Q: The target is plasmid stabilization protein from Hyphomicrobiales: MAEVVYSRQARADMLDVWLWIAETSGATMADTLIERIERRVSMLANHPEMGPVRPEIAEAARVLVSERWLVLYCIDEMLVRIVRVVDGARDLRQIEWSTSGKPAARS

The starting nanobody, numbered sequentially, is: QVQLVESGGGLAKPGGSLRLSCVATGTIDKIIQMGWYRQAPGKDRELVAEILGVTMIDYADSVKGRFTISRDDAKNAVYLQMSDLKSEDTAVYYCNILVYRKRGGEPSSTDYWGQGTRVTVSS

A: All structures and outcomes discussed here are computed predictions, plausible but untested by experiment.

Q: How does a candidate with the binder edits K30N, V54L and M56Y fare?

A: It is strongly disfavored by the calculation, so the starting design remains the parent sequence. Originally, K30 meets target W18 and D31, V54's backbone hydrogen-bonds to target E38, and M56 rests against target Y6, R11, M14 and E38. The candidate cannot be placed reliably, so contacts cannot single out a cause.

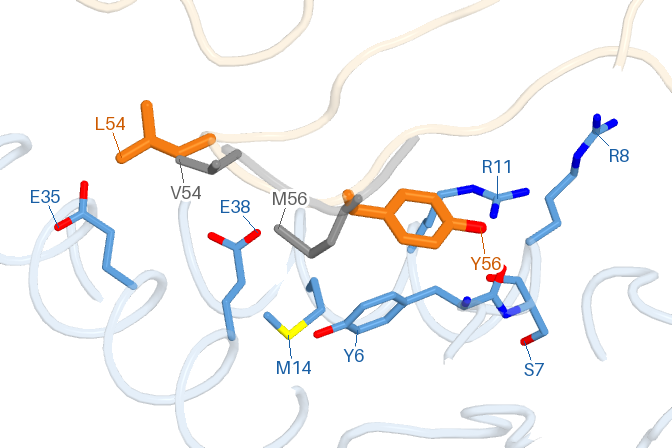
M56Y and V54L overlaid on the parent's pose near target Y6, M14 and E38, with old side chains gray, new ones orange and target residues blue. Dashes in these pictures mark polar contacts in a single prediction; the text follows the consensus of the predictions, so the two can differ.

Q: What about V54K, in CDR2?

A: That is a predicted gain, and it enters the parent sequence. Lysine keeps the backbone hydrogen bond to target E38 and adds a salt bridge to target E35, while binder E50 pairs with target R11. In this background, a positive charge plausibly suits the acidic helix face.

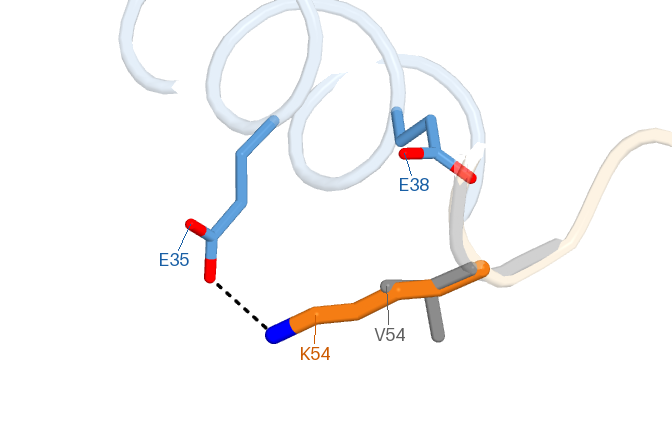
V54K beside target E35 and E38.

Q: And T55S next door?

A: The prediction is essentially unchanged, so threonine stays. Serine loses some packing against target E38 but preserves the hydrogen bonds to it, suggesting that threonine's methyl group adds little.

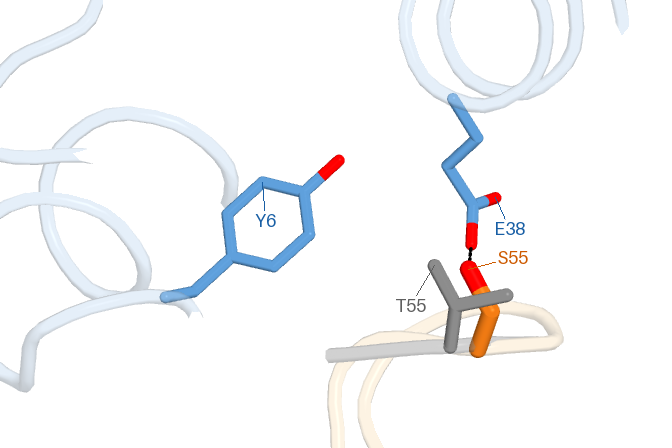
T55S with target Y6 and E38.

Q: What happens with I32L, G53L and K54P together?

A: They bring a predicted loss and are dropped. L32 touches target L15 and W18 as isoleucine does, and L53 reaches W18. Proline, lacking a charge and a backbone NH, gives up the bonds to target E35 and E38, and binder T55 loses its backbone bond too. The loop may be disturbed, though no edit is isolated.

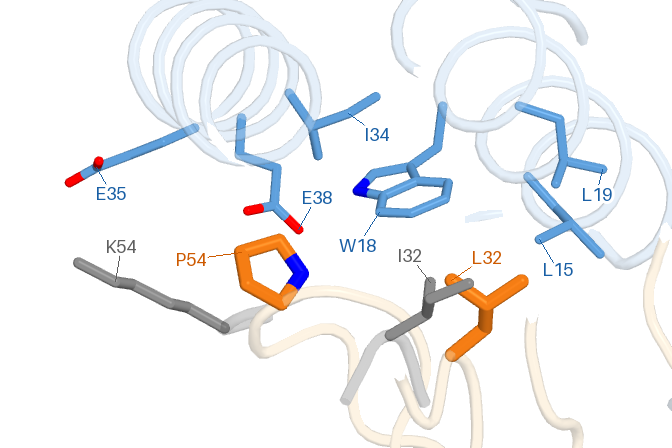
I32L and K54P near target L15, W18, E35 and E38.

Q: How about G53F, T55S and P107S?

A: This candidate is favored and becomes the parent sequence. Where glycine offers almost nothing, F53 lies against target M14, W18 and I34. In CDR3, S107 hydrogen-bonds to target E23 in place of proline's packing, while binder K54 and S55 lose their bonds to target E38. Covering the hydrophobic patch may outweigh that, but the credit belongs to the set.

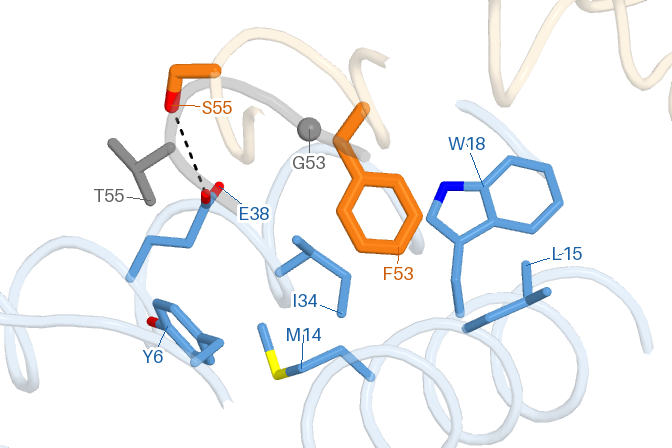
G53F and T55S with target M14, W18, I34 and E38.

Q: What does M56I do?

A: It gives a predicted gain and is carried forward. Isoleucine keeps methionine's contacts with target Y6, R11 and M14 but leaves E38, to which binder S55 regains a backbone bond. Binder Q33 and F53 also pick up target R11 and L15, respectively. The shorter, branched side chain may let its neighbors settle better.

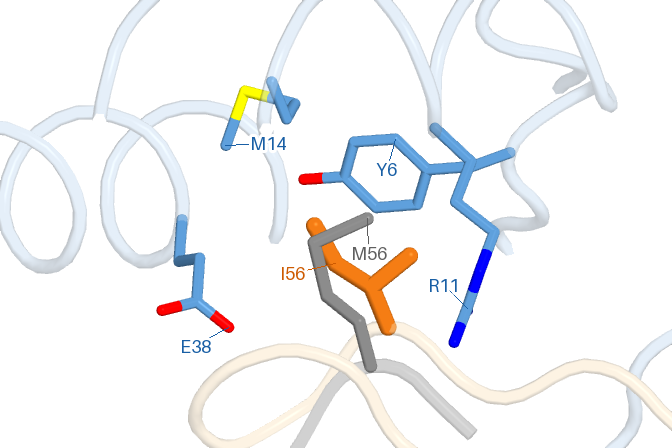
M56I among target Y6, R11, M14 and E38.

Q: And combining K30S, I56Y and Y59W?

A: The predicted loss is large, and the parent sequence stands. S30 forfeits the salt bridge to target D31, Y56 keeps target Y6 but loses R11 and M14, and position 59 makes no lasting contact either way. The binder also shifts, and its Q33 and E50 let go of target R11. Tyrosine may fit poorly at 56, though the edits are confounded.

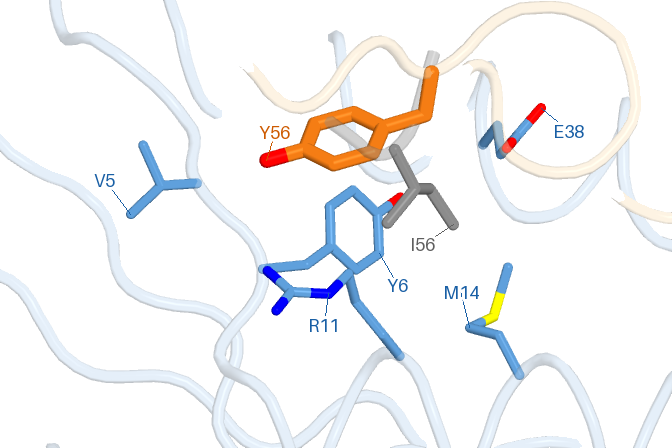
I56Y near target V5, Y6, R11, M14 and E38.

Q: Where do F53L, K54V and I56M lead?

A: To a predicted loss, so none is kept. L53 reaches the same hydrophobic residues as phenylalanine, V54 trades the salt bridge with target E35 for packing along that helix, and M56 touches target E38 instead of R11. Undoing earlier favored edits at 54 and 56 could explain this without implicating leucine.

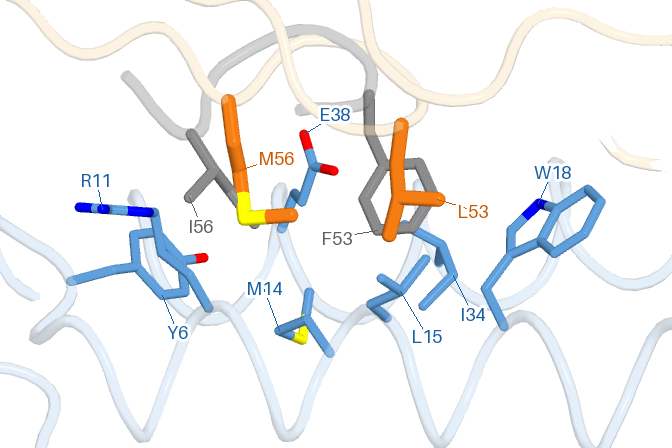
F53L and I56M with target R11, M14, W18, I34 and E38.

Q: What about F53Y alone?

A: The calculation strongly disfavors it, and phenylalanine stays. Tyrosine leaves target M14, L15 and W18 to lie against D31, I34 and E35. It hydrogen-bonds to target E35, while binder K54 loses its packing there. The hydroxyl probably suits the nonpolar patch poorly, drawing the ring away.

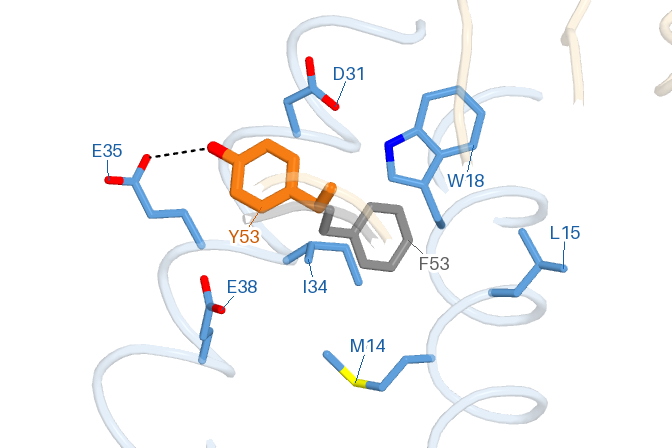
F53Y with target M14, L15, W18, D31, I34 and E35.

Q: How does K30W, in CDR1, compare?

A: It comes out about level and is not adopted. Tryptophan keeps contact with target W18 and adds A27 but loses the salt bridge to D31, so that charge pair seems replaceable.

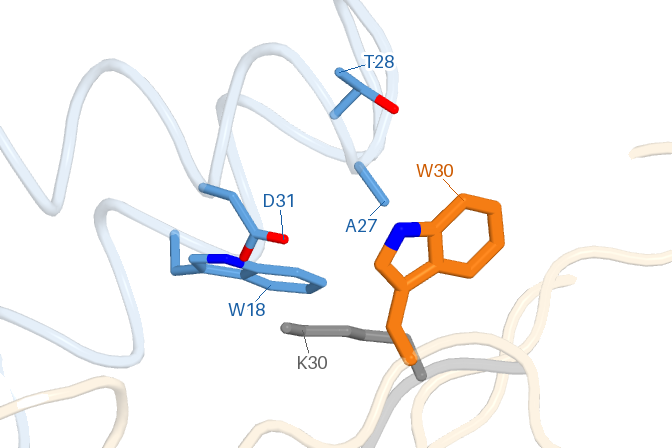
K30W near target W18, A27 and D31.

Q: And K54H?

A: There is no clear predicted change, so lysine remains. Histidine loses the salt bridge to target E35 and only grazes E38. Despite the earlier gain from V54K, that bridge appears dispensable in this parent sequence.

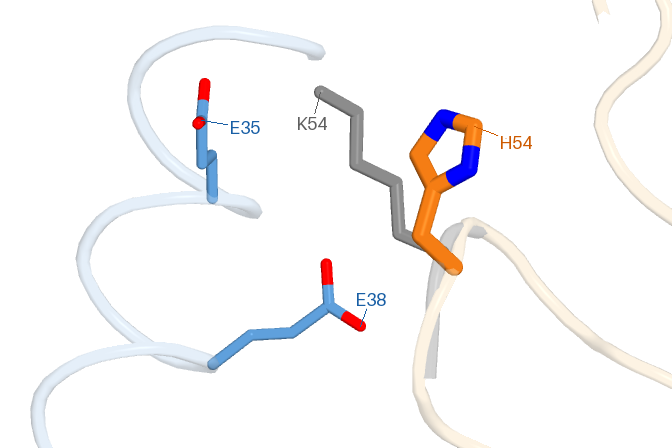
K54H beside target E35 and E38.

Q: What comes of S55T?

A: The calculation is indifferent, and serine is retained. Both residues hydrogen-bond to target E38. Threonine adds packing there, while binder I56 loses its backbone bond to target R11. Either small hydroxyl side chain seems to serve.

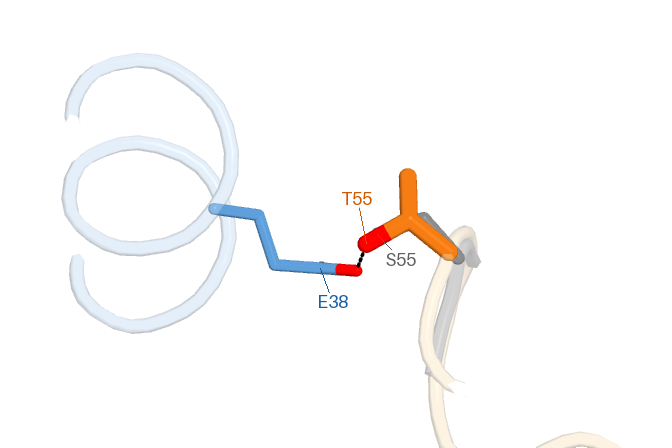
S55T beside target E38.

Q: How do I32L, D58E and D111Y fare together?

A: They are favored, and all join the parent sequence. L32 touches target L15 as well as W18, and binder L98 also reaches L15. Where aspartate only brushes target R11, the longer E58 forms a salt bridge with target R8. Position 111 has no stable target contact before or after, and binder K102 loses its bond to target E23. Which edit matters is unresolved.

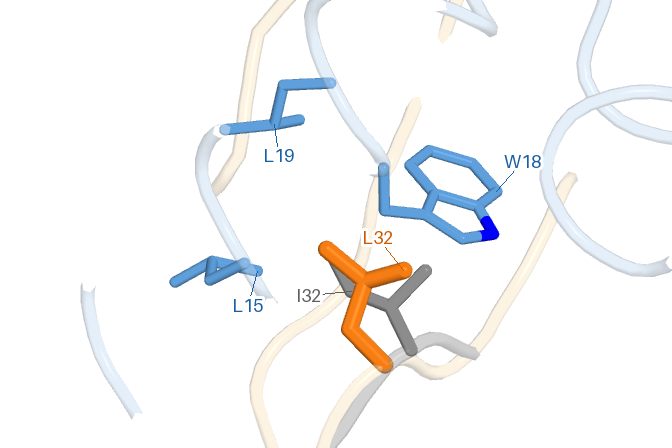
I32L with target L15, W18 and L19.

Q: What if E58D restores the aspartate?

A: The result is about even, so glutamate stays. The salt bridge to target R8 disappears at no evident cost, suggesting that the preceding gain owes more to I32L, D111Y or both.

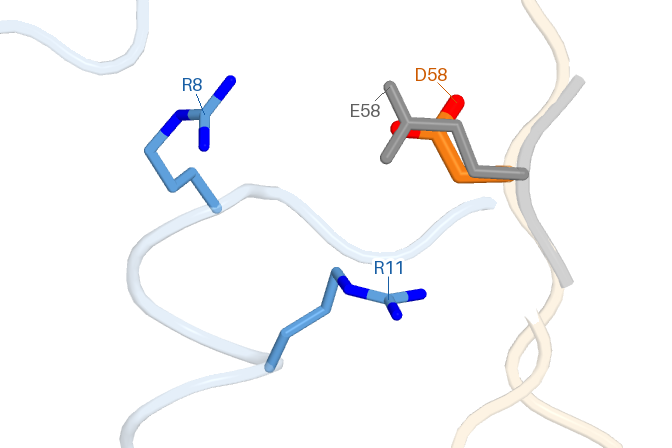
E58D near target R8 and R11.

Q: What about L32N, S55T and Y100R?

A: Neither gain nor loss is predicted, and the parent sequence holds. N32 keeps target L15 but loses W18, and T55 adds packing on target E38. R100 gives up target W18 and A22, keeps L19, and gains L15 and a salt bridge to D16. The new contacts may offset the lost ones.

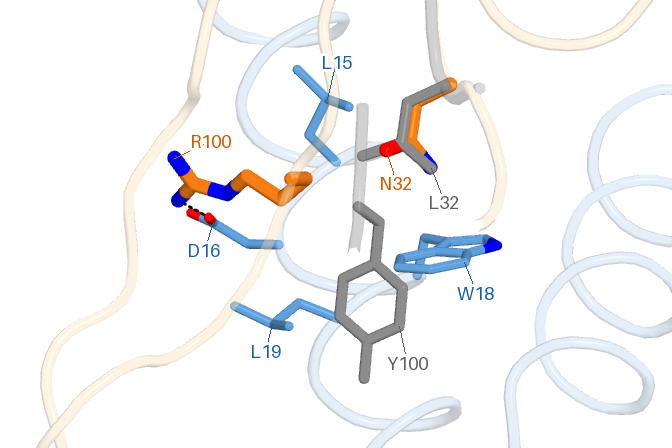
Y100R and L32N near target L15, D16, W18 and L19, with the old binder overlaid on the new pose.

Q: And I56Y by itself?

A: It causes a large predicted loss and is discarded. Tyrosine keeps target Y6 and hydrogen-bonds to E38 but abandons R11 and M14. Binder E50 and K54 also lose their bonds to target R11 and E38, respectively. The ring is probably too bulky here, consistent with both earlier candidates containing Y56.

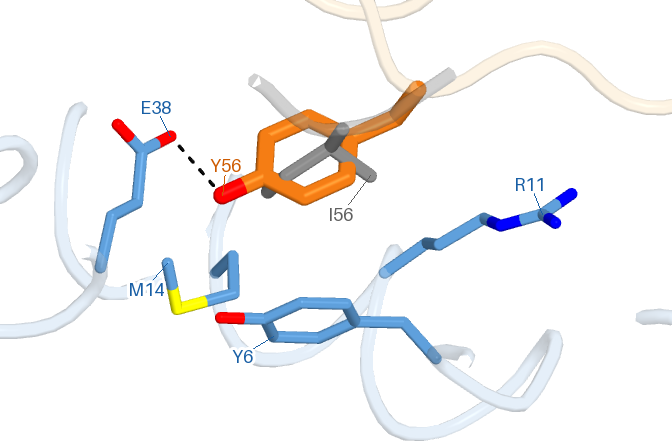
I56Y among target Y6, R11, M14 and E38.

Q: Which design is best overall?

A: The one carrying I32L, G53F, V54K, T55S, M56I, D58E, P107S and D111Y. It is strongly favored over the start, with a confidently modelled interface: QVQLVESGGGLAKPGGSLRLSCVATGTIDKILQMGWYRQAPGKDRELVAEILFKSIIEYADSVKGRFTISRDDAKNAVYLQMSDLKSEDTAVYYCNILVYRKRGGESSSTYYWGQGTRVTVSS

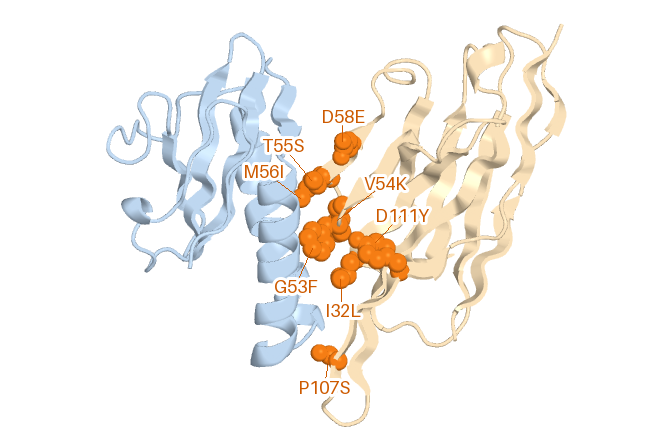
The final complex, with the target pale blue, the binder pale orange and side chains that differ from the start as orange spheres.

Q: What does this target want from a binder?

A: The predictions favor a hydrophobic center in CDR2: phenylalanine at 53 against target M14, L15, W18 and I34, and compact isoleucine at 56 against target Y6, R11 and M14. Binder L32, L98 and Y100 extend that cover along the target helix from L15 to A22.

Around it, they favor serine or threonine at 55 for target E38, and the modelled interface pairs binder E50 with target R8 and R11. Lysine is preferred to valine at 54, although the salt bridges from binder positions 30, 54 and 58 each appear dispensable. The clearest thing to avoid is tyrosine at 53 or 56, where a new hydrogen bond does not seem to repay the lost packing.